# Mutating a minibinder against an sce7726 family protein

The target was an sce7726 family protein from Actinomycetes.

Target sequence: MVRDTDVRRGLRVAIESRIGDGRHLLVPEVDIRWTVPARADALLIGERICGFEIKSDVDSLARLPRQVEAYGQVVERAYLVVGERHLLKASEIVPPWWHIWSASWRGEDVQVRETRRGRLNPAVNPVAVTSFLSRAQLTSRLSQLGETGLSSKTVDELRLLLVGRLGKRRTISFAREGMLDRVDWQRRSIVN

Starting binder: MKLEEFSPEGQREILEALVEFPMPNFNKVGRENRDAILKAAAEIAKDDPEFGAKILARVEAAR

Nothing was measured in the lab; every structure and every effect on binding was predicted by a model.

## 1. L18P

The predicted binding outcome for L18P, compared with the starting design, was a loss. Neither version docked convincingly, so contacts could not explain it. Binder Leu18 sat in the first helix, which proline may have disrupted.

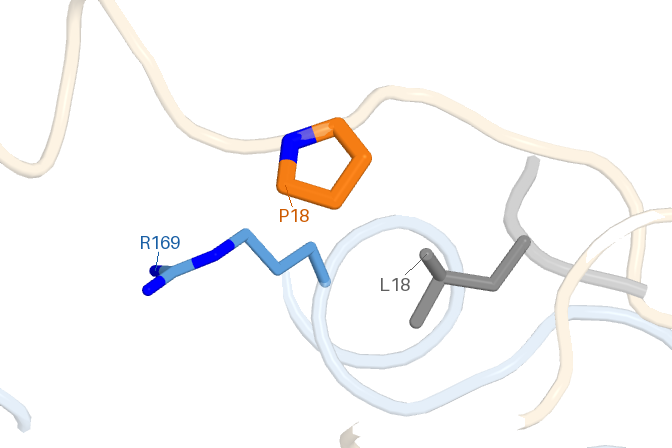
L18P near target Arg169, with the old binder overlaid on the new pose, the old side chain gray, the new one orange and the target residue blue. Only one of the repeated predictions is pictured each time, with dashes for its possible hydrogen bonds; the text counts only contacts that most of the models share.

## 2. P22F

Under P22F, the predicted affinity moved downward. Replacing this binder loop proline may have loosened the backbone, but with both poses uncertain, that was only a guess.

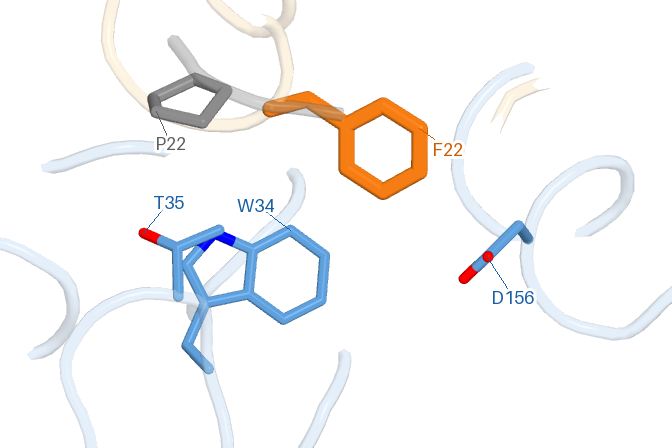
P22F with target Trp34, Thr35 and Asp156.

## 3. N25Q

With N25Q, predicted binding went up. The previously unsettled binder now had a credible pose, in which Gln25, on its second helix, lay against target Asp156 and hydrogen-bonded to it. The extra methylene plausibly brought the amide within reach of the carboxylate. This mutant became the best design so far.

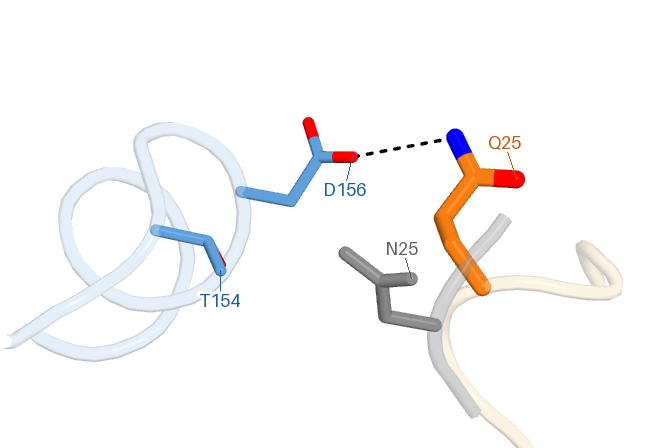
N25Q with target Thr154 and Asp156.

## 4. A17V

When A17V was introduced into the best design so far, predicted binding weakened. Ala17, in the binder's first helix, had grazed target Val127 and Leu160, and with valine the docking became unreliable. The branched side chain may not have fitted this particular arrangement.

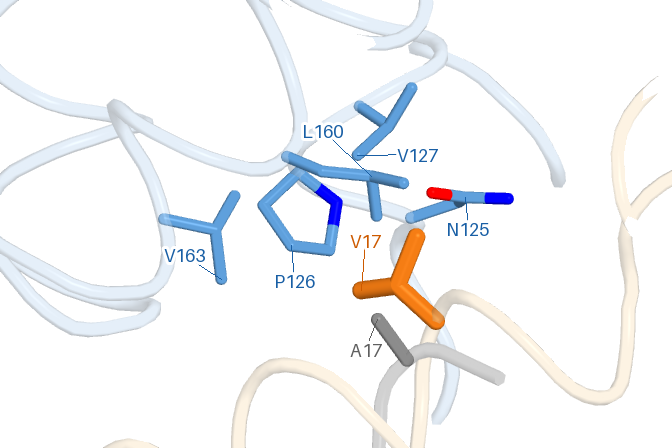
A17V with target Asn125, Pro126, Val127, Leu160 and Val163.

## 5. E5L

As a result of E5L, computed affinity decreased. Binder Glu5, in a loop, had only brushed target Arg165, and the mutant had no dependable pose. Leucine removed a possible charge attraction, though so faint a contact was a thin explanation.

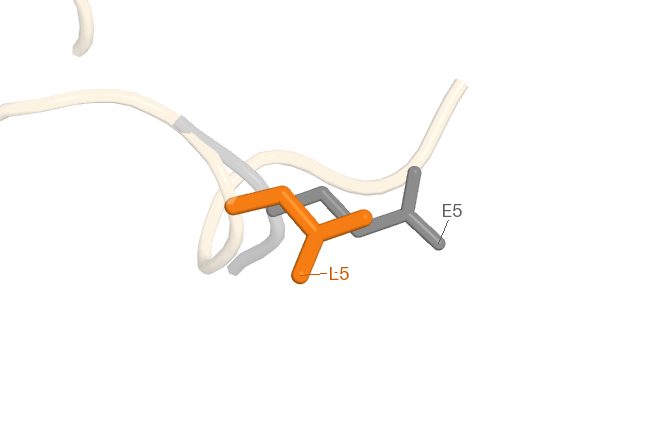
E5L, with no target residue close enough to draw.

## 6. I14L

When I14L was introduced, the modelled complex was much weaker. Ile14, on the binder's first helix, had rested against target Leu160 and Gly164, whereas the leucine mutant could not be placed reliably. The two residues are isomers, so the shape of the side chain probably mattered here as well as its hydrophobicity.

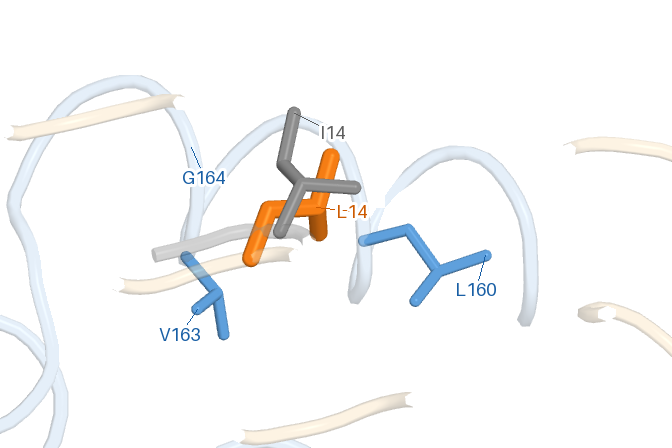
I14L with target Leu160, Val163 and Gly164.

## 7. E13K, F21H and M23F

The predicted outcome for E13K, F21H and M23F together was a large loss. Binder Glu13 had touched target Gly167 and hydrogen-bonded to the backbone of Lys168. In the binder's loop, Phe21 had met target Ala123 and Asn125, while Met23 met Trp34 and Thr35. The mutant lacked a convincing pose. A lysine near target Lys168 could have been repelled, but no single mutation could be blamed.

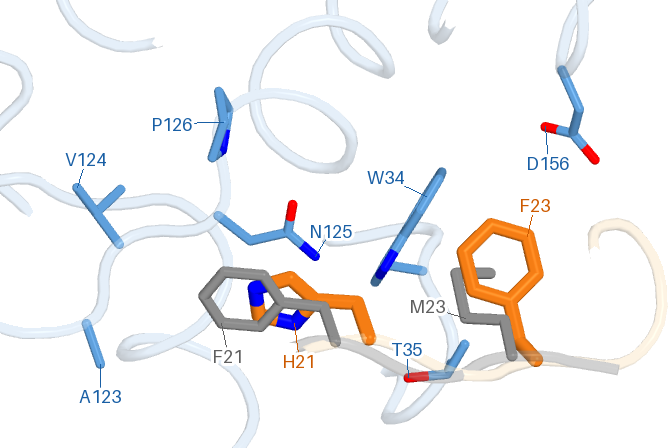
F21H and M23F with target Trp34, Thr35, Ala123 to Pro126 and Asp156.

## 8. F21Y

Under F21Y, predicted affinity rose sharply. Binder Phe21 had touched target Ala123 and Asn125; tyrosine kept Asn125 and traded Ala123 for Trp34, Val127 and Ala128. Binder Glu13 gained contact with target Val163 and Lys168, and Ala17 settled against Val127, although Ile14 and Leu18 left target Leu160.

A ring with a polar tip may have suited this partly polar patch, though no hydrogen bond from the hydroxyl appeared in this pose. The mutation was kept alongside N25Q.

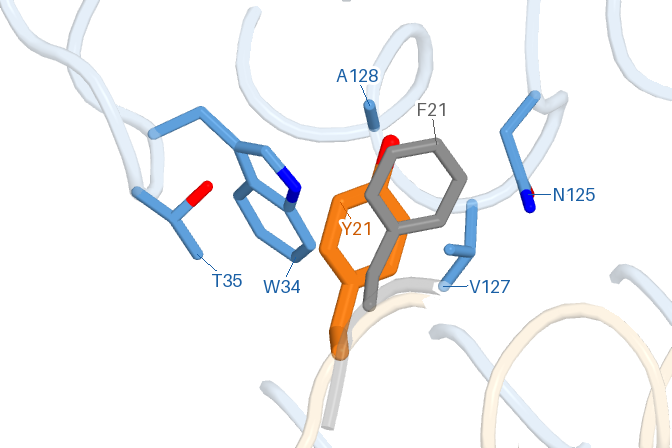
F21Y with target Trp34, Thr35, Asn125, Val127 and Ala128, the old binder overlaid on the new pose.

## 9. G10T

With G10T, predicted binding dropped steeply. Gly10, in the binder's first helix, had skimmed target Val163 and Gly164. Threonine pressed against Gly164 and the pose shifted. Binder Met1 moved from target Leu161 to Glu157, Tyr21 reached Pro126, and Phe6 lost Gly164 and Arg165. The added bulk apparently displaced the helix without enough compensation in this background.

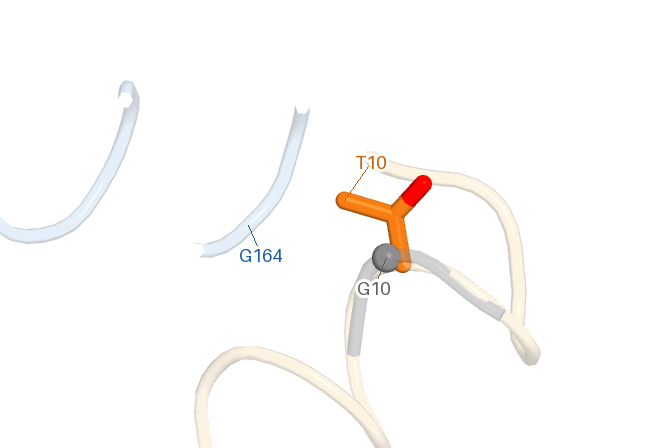
G10T with target Gly164, the old binder overlaid on the new pose.

## 10. E9G, Q25F and V29E

When E9G, Q25F and V29E were introduced into the best design so far, predicted binding was greatly weakened. Binder Gly9 lost glutamate's faint contact with target Gly167 and Lys168. Phe25 touched target Asp156 and Leu160, where glutamine had touched Thr154 and Asp156. Binder Val29 had covered target Leu160, but Glu29 sat close to the like-charged Glu157. That repulsion was a reasonable suspect, though it was never tested alone.

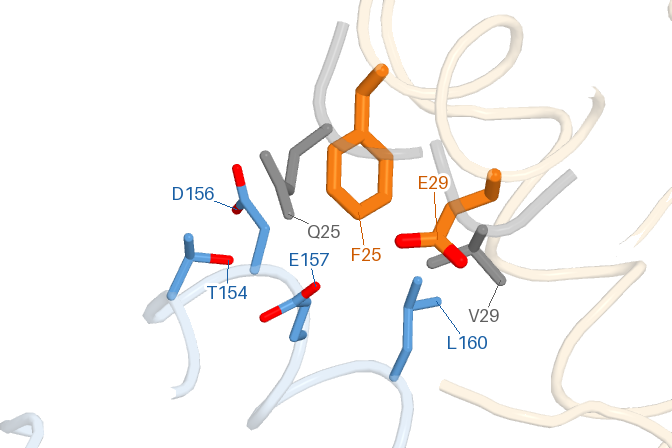
Q25F and V29E with target Thr154, Asp156, Glu157 and Leu160.

## 11. A17V

As a result of A17V, now on the Tyr21 background, computed affinity decreased greatly. Binder Val17 added target Pro126 to alanine's contact with Val127, but the pose shifted. Binder Leu18 and Tyr21 reached target Leu160, while Met1 lost Leu161 and Glu13 lost Val163 and Lys168. Extra local contact seemed to come at the expense of the fit elsewhere.

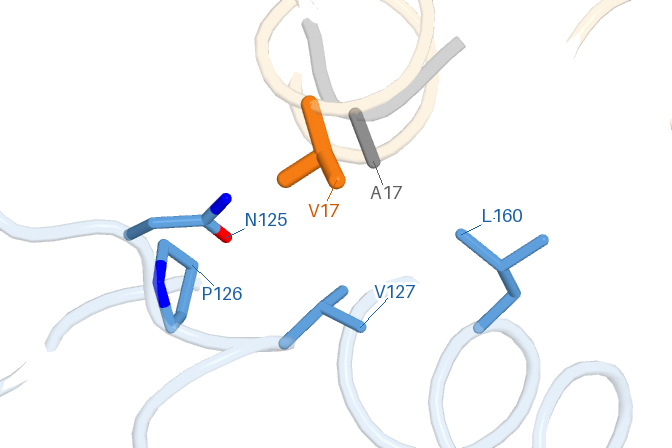
A17V with target Asn125, Pro126, Val127 and Leu160.

## 12. E5D

When E5D was introduced, the modelled complex was much weaker. Neither acid held a lasting target contact from this binder loop. Binder Glu13 nevertheless lost target Val163 and Lys168, and Ala17 lost Val127. The contacts did not reveal why the effect spread so far.

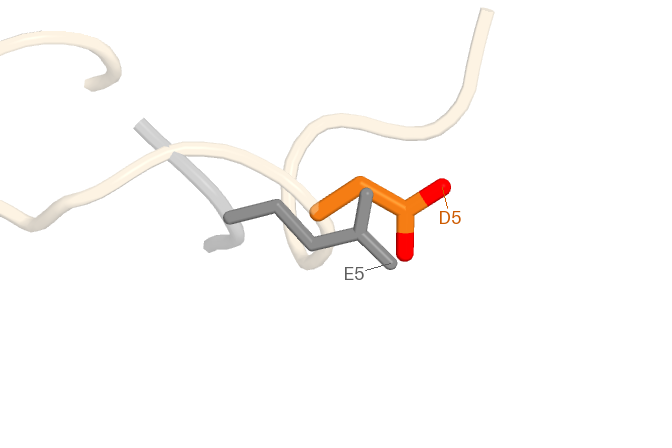
E5D, with no target residue near enough to show.

## 13. E9S, E13F and V29A

The predicted outcome for E9S, E13F and V29A was a large loss, and the binder docked differently. Its Ser9 lost the light touch on target Gly167 and Lys168, and Ala29 no longer reached Leu160. Binder Phe13 lay against target Leu161, Gly164 and Arg165, where glutamate had met Val163, Gly167 and Lys168. Either the new ring or the lost hydrophobic contact could have contributed.

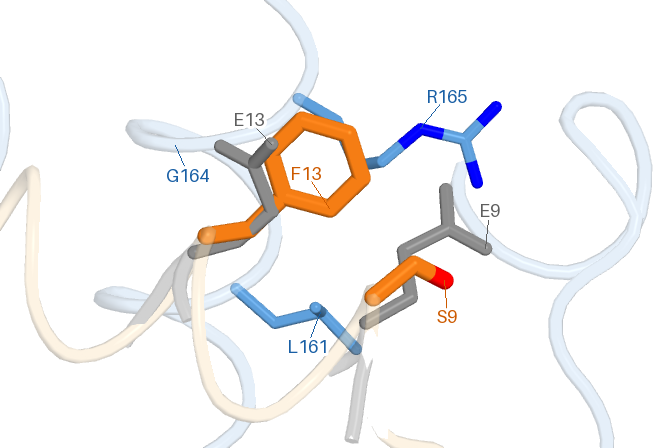
E13F and E9S with target Leu161, Gly164 and Arg165, the old binder overlaid on the new pose.

## 14. F26D

Under F26D, predicted affinity fell sharply. Phe26, on the binder's second helix, had lain across target Asp156 and Leu160, and the mutant had no reliable pose. Aspartate probably both uncovered the leucine and put negative charge beside another acid.

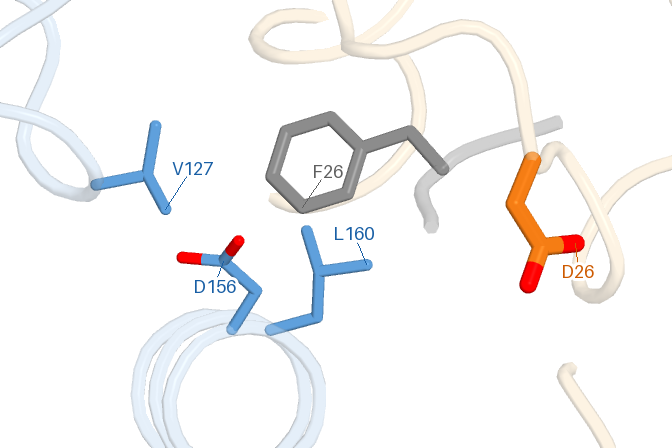
F26D with target Val127, Asp156 and Leu160, the mutant overlaid on the earlier design's pose.

## 15. G10T and A17V

With G10T and A17V together, predicted binding went up greatly, although each alone had been a large loss on the same background. The pose shifted, setting binder Thr10 against target Gly164 and Arg165 and bringing Val17 onto Val163. Binder Met1 gained contact with target Glu157, including a backbone hydrogen bond. Binder Glu13 moved from target Val163 to Gly164, while Phe6 lost Gly164 and Arg165.

The two mutations were two turns apart on one helix face, so enlarging both may have let the helix reseat evenly where either alone tilted it. Both were carried forward.

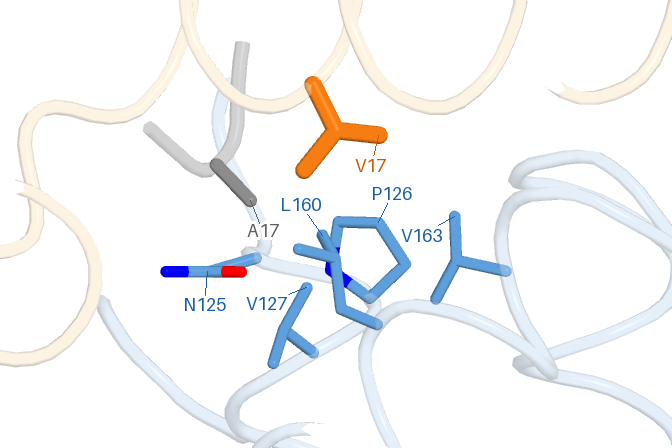
A17V with target Asn125, Pro126, Val127, Leu160 and Val163.

## 16. E16K, V29F and G30L

When E16K, V29F and G30L were introduced into the best design so far, predicted binding improved. Binder positions 16 and 30 had no lasting target contact before or after, while Phe29 took over valine's contact with target Leu160. Binder Met1 exchanged target Leu161 for Lys153. The ring may have covered Leu160 better, or replacing glycine may have steadied the second helix, but the effects could not be separated. All three were kept.

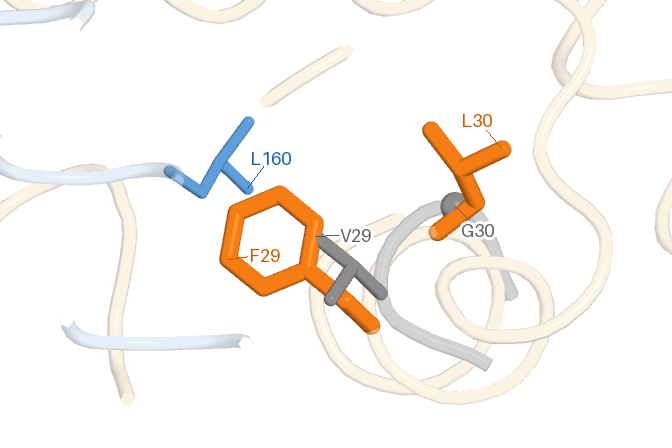
V29F and G30L with target Leu160.

## 17. E13D

With E13D, computed affinity essentially held. Either acid at this binder helix position touched target Gly164. Binder Glu5 gained a salt bridge to target Lys153 and Val17 traded Pro126 for Leu160, while Thr10 lost Gly164 and Arg165. These changes may have cancelled out, and Glu13 stayed.

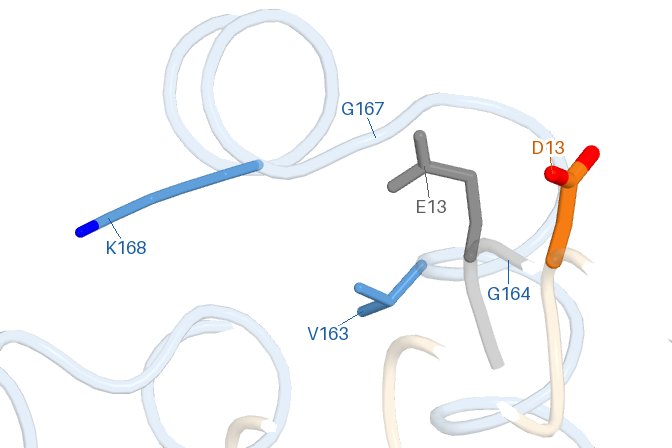
E13D with target Val163, Gly164, Gly167 and Lys168.

## The best design and what the target favored

Mutant 16 was the best overall, carrying G10T, E16K, A17V, F21Y, N25Q, V29F and G30L. It had a confidently modelled interface and was predicted to bind far better than the start.

Final binder: MKLEEFSPETQREILKVLVEYPMPQFNKFLRENRDAILKAAAEIAKDDPEFGAKILARVEAAR

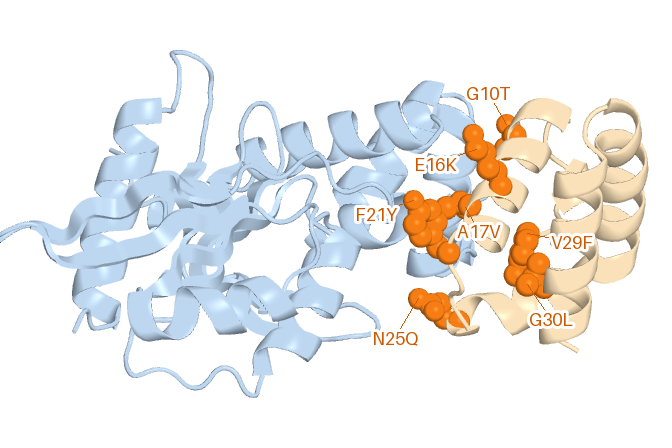
The final complex, with the target pale blue, the binder pale orange and side chains that differ from the start as orange spheres.

The predictions favored hydrophobic cover for target Leu160, supplied by binder Ile14, Leu18, Phe26 and Phe29. Target Val127 was met by binder Val17, Met23 and Phe26. Along the first helix, the small branched Thr10 and Val17 were favored as a pair, lying against target Gly164 and Arg165, and Pro126, Val127 and Val163, respectively. Either acid served at binder position 13.

At binder position 21, the predictions favored an aromatic ring with a polar tip. In the final model, Tyr21 lay along target Ala123 to Pro126 and hydrogen-bonded to the Val124 backbone and to Lys168. At the other end, binder Met1 met target Lys153 and Glu157, and Phe6 met Glu147 and Leu161. Binder Gln25 helped early, though it had no steady contact in the final pose.

The predictions argued against proline at binder position 18, leucine at 14, replacing Pro22 with phenylalanine, and leucine or aspartate at 5. They also disfavored enlarging position 10 or 17 alone, and placing acids beside target Asp156 and Glu157, most clearly at binder position 26 and possibly at 29.